Editing a nanobody against an Actinoplanes SH3b domain protein

The starting design was a 119-residue nanobody, modelled with all three of its binding loops (the CDRs) against an SH3b domain-containing protein from Actinoplanes. All structures and outcomes described here were computed, and none was measured.

The target, possibly one domain of a longer protein: MAAAVFVVPDAALAAGNNSISGTTNTNGTARQGALRHKTDTSAIKVNLQNNISDGLCLEFRNASTGATIGKEVCWYRGETGAHIIANSAGKQDFYIVFWPEDYTTGNRDRDFSGIAYY

The starting nanobody: QVQLQESGGGLVQAGGSLRLSCAASGSTFRIDNMGWYRQAPGKLRELVAAIRFRGKAGYADSVKGRFTISRDNAKNTVYLQMNSLKAEDTAVYYCNANQLPGGREYDYWGQGTQVTVSS

Here is the predicted structure of the unmutated complex.
């Protein structure tokens, strides 16, 4: 999209519909989401909208090599909002890997949801 | 396929210390989580401590302040330093590792090492 789109509606962001959701393991071990495709070199950001887990940590990993893309980010229990994973990252297939921030045994809800931008 | 080898268990007097080690071999991907579970006779296996690749650790309430987990990523080895041991710490201790290569989730267990705390 050309820069002319910026002048039309500054408040109307064309967010990609990259919903993320999951449930962390009670024993604190990592889980992995579905295969995803990054088709440009833009930033990677996650805006966590609901976090009722024992906190949440996640990272993006190259699907072929397992190498971390950008950095690991974490939210404490009940915390939401945006974190930047990478200011730029190349085209690649990847998985989102996640686990609870607090490893203590939990009998609480471990669900989260949000939007990933990539 | 990852194989886990525990060591360092044994008999110790209450108030004493032991250090457990668990070496992982056969891995071509990093090991995301490593940890220790224990099981006493007639009880369910319970989490003792876990540590992720970047060093964030978690502990069961019953061992906080007495046990310390650490890992050496160059050796794919996890350690459990157990101080101020009590009779209720008597159990078989199992090493656990979790790995996520290529879209798959793998969970590995050692064969266990006995820790016995005498009064």
């Amino acid at each position: 999209m050309a820069a002319a789109v910026f002048v039309v509606p500054d408040a109307a962001l064309a967010a990609g519909n990259n919903s993320i959701s999951g449930t962390t393991n009670t024993n604190g071990t990592a889980r992995q989401g579905a295969l995803r495709h990054k088709t440009d070199t833009s930033a990677i950001k996650v805006n966590l909208q609901n976090n009722i887990s024992d906190g949440l940590c996640l990272e993006f990993r190259n699907a072929s090599t397992g190498a971390t893309i950008g950095k690991e980010v974490c939210w404490y229990r009940g915390e939401t909002g945006a974190h930047i994973i990478a200011n730029s990252a190349g085209k690649q297939d990847f998985y989102i890997v996640f686990w609870p921030e607090d490893y203590t045994t939990g009998n609480r809800d471990r669900d989260f949801s949000g939007i990933a931008y990539y | 396929q990852v194989q886990l080898q525990e060591s360092g268990g044994g008999l110790v007097q209450a108030g004493g210390s032991l250090r457990l080690s668990c070496a992982a071999s056969g891995s071509t991907f990093r090991i995301d989580n490593m940890g220790w579970y224990r099981q006493a006779p007639g009880k369910l296996r319970e989490l003792v401590a876990a540590i992720r690749f970047r060093g964030k650790a978690g502990y069961a309430d019953s061992v906080k302040g007495r046990f310390t987990i650490s890992r050496d990523n160059a050796k794919n080895t996890v350690y459990l330093q157990m101080n101020s041991l009590k009779a209720e710490d008597t159990a078989v201790y199992y090493c656990n590792a979790n790995q996520l290569p290529g879209g798959r989730e793998y969970d590995y267990w050692g064969q266990g090492t006995q820790v016995t705390v005498s009064s």

Numbering runs straight along each chain, without an antibody scheme. CDR1 paired its charges with the target's strand residues E59 and R61. CDR2 reached target E72, W99 and Y103, while CDR3 lay along the target loop containing A30 and Q32. Every edit was to the binder, and each trial began from the best design so far.

The first trial was R54Y, in CDR2. The arginine formed salt bridges with target E59 and E72 and a hydrogen bond with T68. Computed binding was weaker than for the starting design, which was retained. The variant could not be placed reliably, so its contacts were unknown. Losing a positive charge beside two acidic residues may have been costly in this version of the loop.

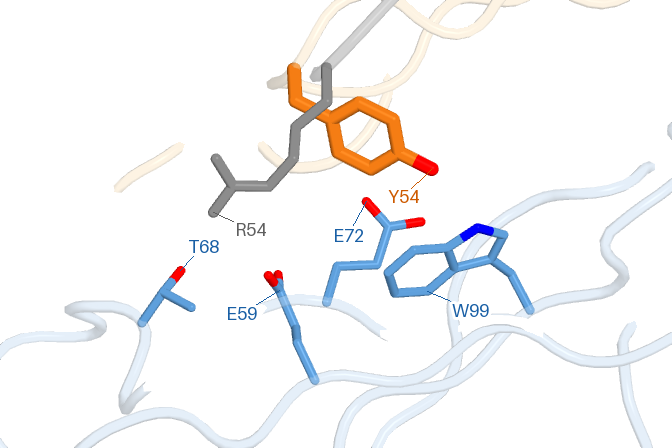
R54Y near target E59, T68, E72 and W99, with the old side chain in gray, the new one in orange and target residues in blue. Throughout, dashed lines are the polar contacts of just the one model drawn; the text counts only contacts that most of the models share.

Trial 2, Y59A, trimmed a CDR2 tyrosine that had no consistent contact with the target. Predicted engagement was comparable to that of the starting design, and the edit was not kept. The alanine only grazed target T104, suggesting that this position contributed little with either side chain.

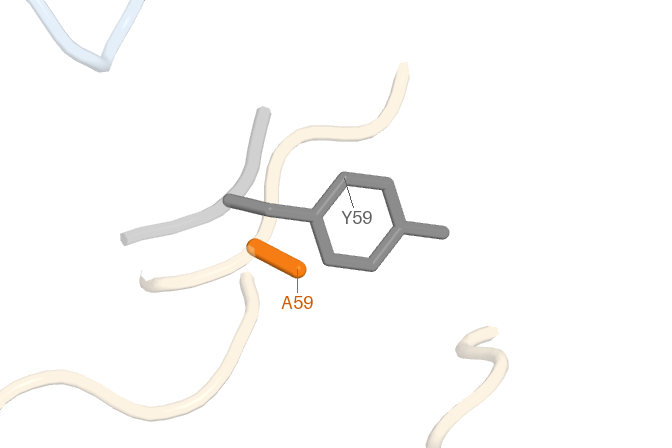
Y59A, with no target residue near enough to draw.

Trial 3 was G103F, in CDR3, where the glycine's backbone hydrogen-bonded to target Q32. In the prediction, the variant looked like a far worse binder than the starting design, and no dependable complex emerged. Glycine fits tight spaces and allows unusual backbone angles, so phenylalanine may have crowded the site or bent the loop.

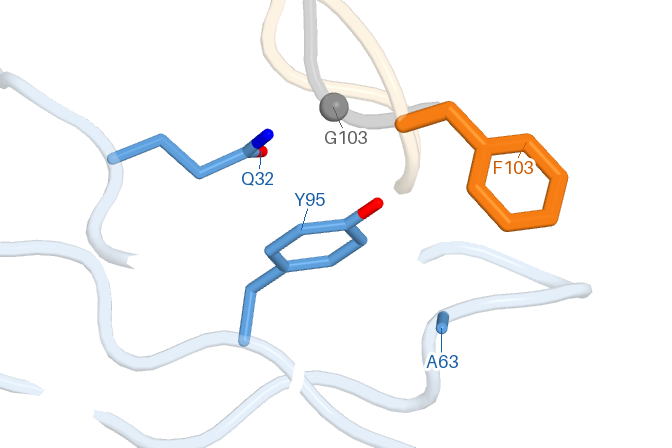
G103F beside target Q32, A63 and Y95.

Trial 4, P101I, replaced a CDR3 proline that made no lasting contact with the target. With this edit in place, the nanobody was expected to bind better, and it became the best design so far. The isoleucine made no lasting contact either. Elsewhere, binder R52 gained a hydrogen bond to the backbone of target G28, binder D32 no longer sat near the like charge of target E59, and binder R54 stopped resting against target E72. Removing proline's constraint may have let the binder settle differently, though no direct contact explained the gain.

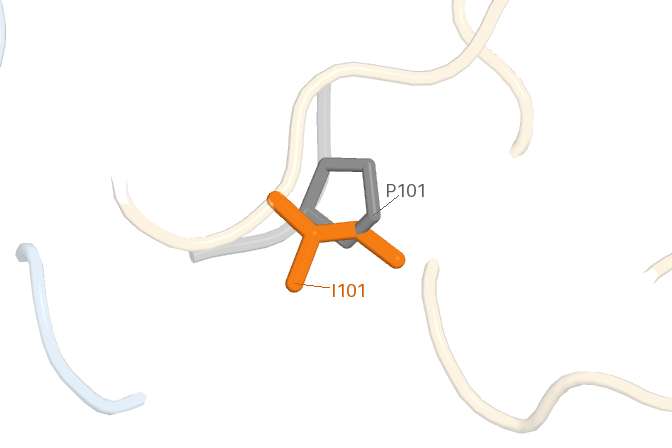
P101I, with no target residue within drawing range.

Trial 5 combined D32N+R52K+R104N. In CDR1, D32 formed a salt bridge with target R61. In CDR2, R52 bonded to the backbone of target G28 and P100 and leaned on W99 and Y103, while R104 in CDR3 just brushed target Q32. On predicted binding, the best design so far held a large advantage. The variant had no clear placement. Losing the salt bridge was one possible cause, but the edits could not be judged separately.

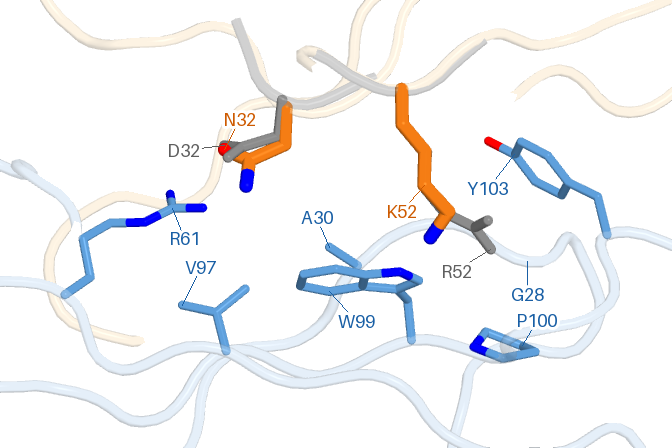
R52K and D32N overlaid on the earlier design's pose, near target G28, R61, W99 and Y103.

Trial 6 was F29L+D32S+G103I. F29, in CDR1, lightly touched target T65, D32 paired with target R61, and the backbone of G103 now bonded to target Y95. Binding was computed to be far weaker, and the model settled on no arrangement. Both the lost charge and the added bulk at position 103 were reasonable suspects.

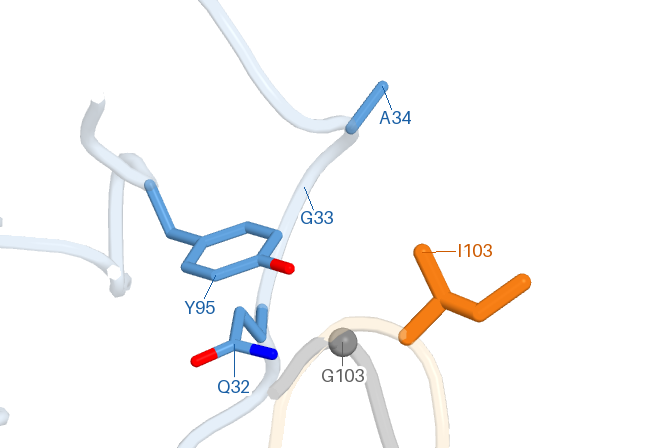
G103I overlaid on the earlier design's pose, beside target Q32, G33, A34 and Y95.

Trial 7 changed CDR2 with R52N+R54Y+G58W. R52 bonded to the backbone of target G28 and P100 and lay against W99 and Y103. R54 bridged target E59 and E72 and bonded to T68, and G58 scarcely reached target Y103. Predicted engagement improved, and all three edits joined P101I in the best design so far.

N52 kept the backbone bond to target G28. Y54 hydrogen-bonded to target E59 and R61 while pressing against E59 and W99, and W58 rested on target N27. Binder F29 and R30 gained packing, whereas binder N33, A50 and N98 each gave up some contact. R54Y had been unfavorable alone, so its neighbors evidently mattered. Perhaps the shorter residue at 52 made room for the ring beside target W99, or the tryptophan paid for a loss. This trial could not divide the credit.

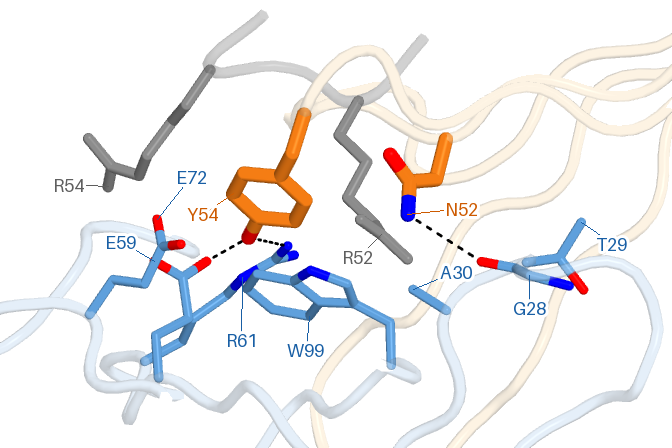
R52N and R54Y among target G28, E59, R61, E72 and W99.

Trial 8 was N33S+Y54M+G103Y. N33, in CDR1, sat against target T29 and A30 and bonded to the latter's backbone. Y54 engaged target E59, R61 and W99, and the backbone of G103 bonded to target Q32. As modelled, the variant looked like a much worse binder than the best design so far, with no trustworthy pose. Methionine lacks tyrosine's hydroxyl, and a ring at 103 had already fared badly, so several causes were plausible.

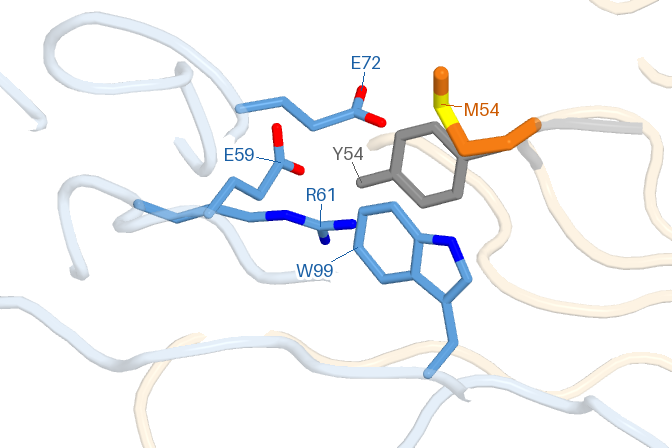
Y54M overlaid on the earlier design's pose, near target E59, R61, E72 and W99.

Trial 9, Y54W, put a larger aromatic group where tyrosine bonded to target E59 and R61 and touched W99. With this edit, the nanobody was predicted to bind worse. The tryptophan lay against target E59, V97 and W99 and hydrogen-bonded to E72, and the backbone of binder L100 gained a bond to target R61. These additions apparently did not make up for the tyrosine's bonds, which suited a hydroxyl able to both donate and accept.

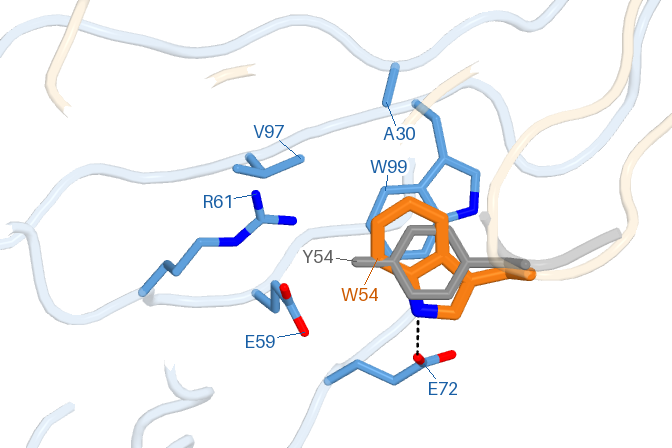
Y54W among target E59, R61, E72, V97 and W99.

Trial 10, Y54D, exchanged the same tyrosine, with its contacts to target E59, R61 and W99, for aspartate. The predicted advantage went to the best design so far by a wide margin. No reliable pose was found, but the edit removed the ring and brought a negative charge toward target E59 and E72, where repulsion was likely.

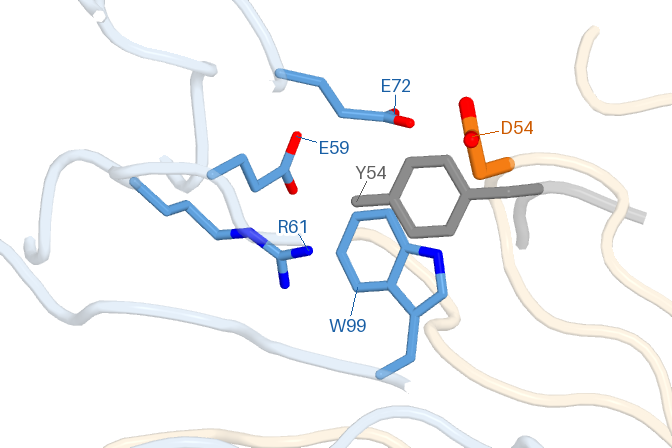
Y54D near target E59, R61, E72 and W99.

Trial 11 combined R30S+N33D+W58A. R30, in CDR1, formed a salt bridge with target E59, bonded to T68 and lay against R61 despite their like charges. N33 held target T29 and A30, and W58 touched target N27. Computed binding was much weaker, and the variant's position was uncertain. Disturbing several footholds together probably cost too much, though the share of each was unknown.

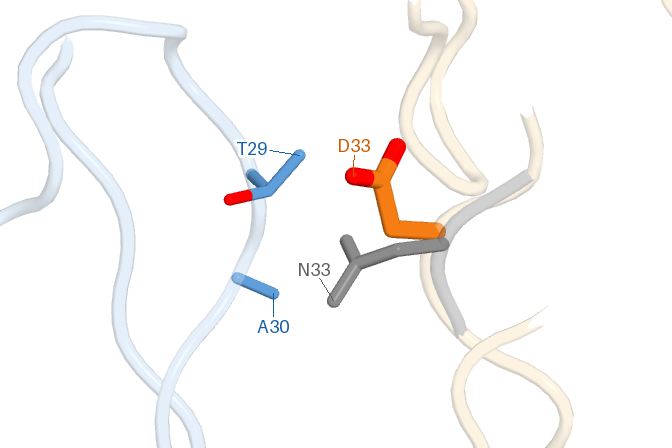
N33D overlaid on the earlier design's pose, beside target T29 and A30.

Trial 12, Y54S, kept a hydroxyl but removed the ring from the residue touching target E59, R61 and W99. Predicted engagement fell sharply relative to the best design so far. Serine still touched target W99 but bonded to neither E59 nor R61. The tyrosine ring seemed to provide both a packing surface and the reach its hydroxyl needed.

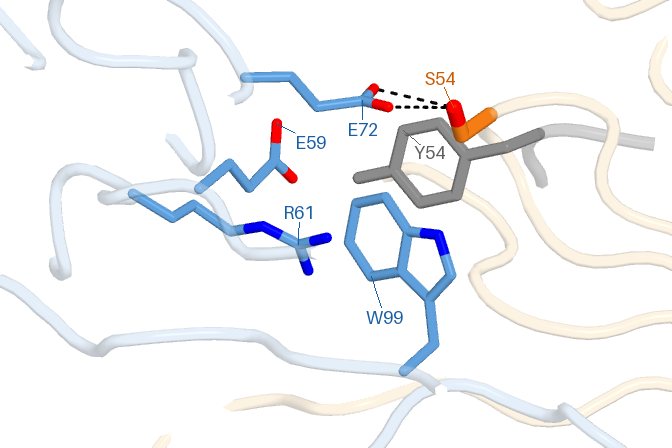
Y54S with target E59, R61, E72 and W99.

Trial 13 was N33S+R104K+E105P. N33 contacted target T29 and A30, while in CDR3 the backbone of R104 bonded to target Q32, which binder E105 only skimmed. The variant looked far worse in the binding prediction and could not be positioned with confidence. Serine may have been too short to replace the asparagine, or proline may have distorted CDR3.

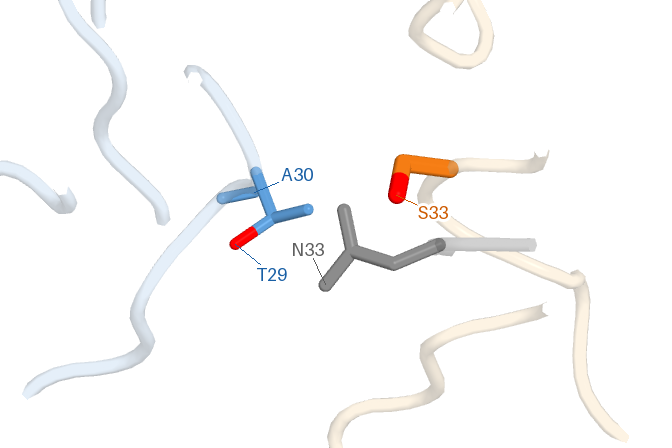
N33S beside target T29 and A30.

Trial 14, K56L, replaced a CDR2 lysine that rested on target Y103. With leucine in place, the nanobody was expected to bind better, and the edit was carried into the best design so far. L56 nestled against target G28, P100 and Y103. The lysine's original salt bridge to target E101 was already absent, so a branched, nonpolar side chain probably made better use of the nearby proline and tyrosine rings.

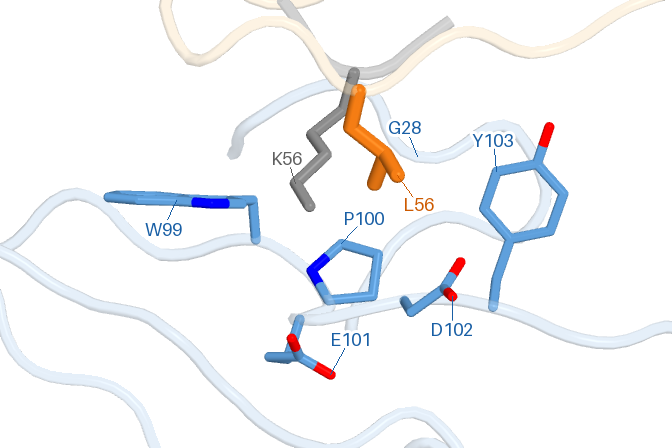
K56L among target G28, W99, P100, E101 and Y103.

Trial 15 changed CDR3 with L100N+G102T+G103I. L100 lay across target A30, R31 and Q32, with a backbone bond to Y95. G102 faintly touched target Q32, L35 and Y95, and the backbone of G103 bonded to target Q32. Predicted binding heavily favored the best design so far, and the variant yielded no convincing complex. Making the leucine polar and replacing both glycines may have spoiled the loop's packing and shape.

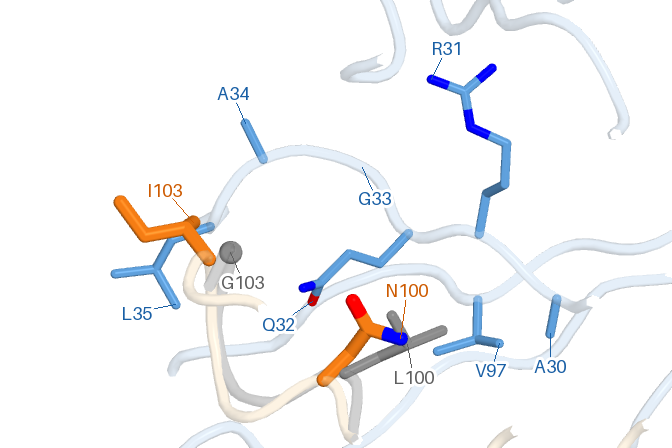
L100N and G103I overlaid on the earlier design's pose, near target A30, R31, Q32, L35 and V97.

Trial 16 made W58A alone. The tryptophan lay against target N27 and Y103, and its backbone hydrogen-bonded to the latter. Computed binding was far weaker, and the edit was dropped. Alanine still touched both target residues, but the backbone bond was gone. The broad ring probably buried more surface and helped hold CDR2 in position.

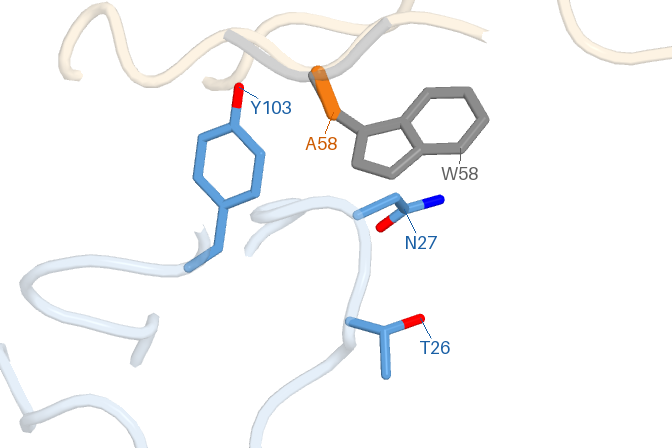
W58A beside target T26, N27 and Y103.

The best design overall came from trial 14 and carried R52N+R54Y+K56L+G58W+P101I. It was predicted to bind far better than the starting design, and its interface was modelled with confidence.

Its sequence: QVQLQESGGGLVQAGGSLRLSCAASGSTFRIDNMGWYRQAPGKLRELVAAINFYGLAWYADSVKGRFTISRDNAKNTVYLQMNSLKAEDTAVYYCNANQLIGGREYDYWGQGTQVTVSS

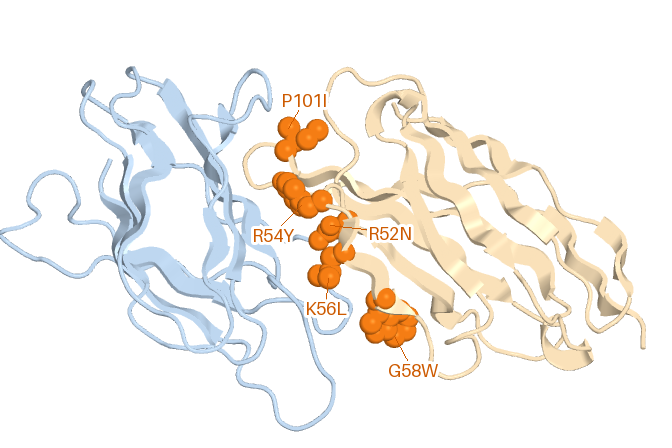
The whole final complex, with the target in pale blue, the binder in pale orange and side chains that differ from the start as orange spheres.

Against this target, the predictions favored a CDR2 built on packing and hydrogen bonds. Alongside binder N52 and W58, tyrosine was the best residue tried at 54, reaching target E59 and R61 while resting on W99. Tryptophan there was worse, and serine and aspartate far worse, but tyrosine did not help in the original loop. Position 56 favored leucine against target P100 and Y103, and position 58 favored a large ring against target N27 and Y103.

In CDR1, the favored design kept positive R30 opposite target E59, negative D32 opposite target R61, and N33 on the backbone of target A30, although these were only edited in combinations. In CDR3, it kept nonpolar L100, preferred isoleucine to proline at 101, and held target Q32 through the backbone of binder G103 and R104. The predictions argued most clearly against a small or acidic residue at 54, trimming the tryptophan at 58, and adding bulk at 103, where every variant that replaced the glycine fared far worse.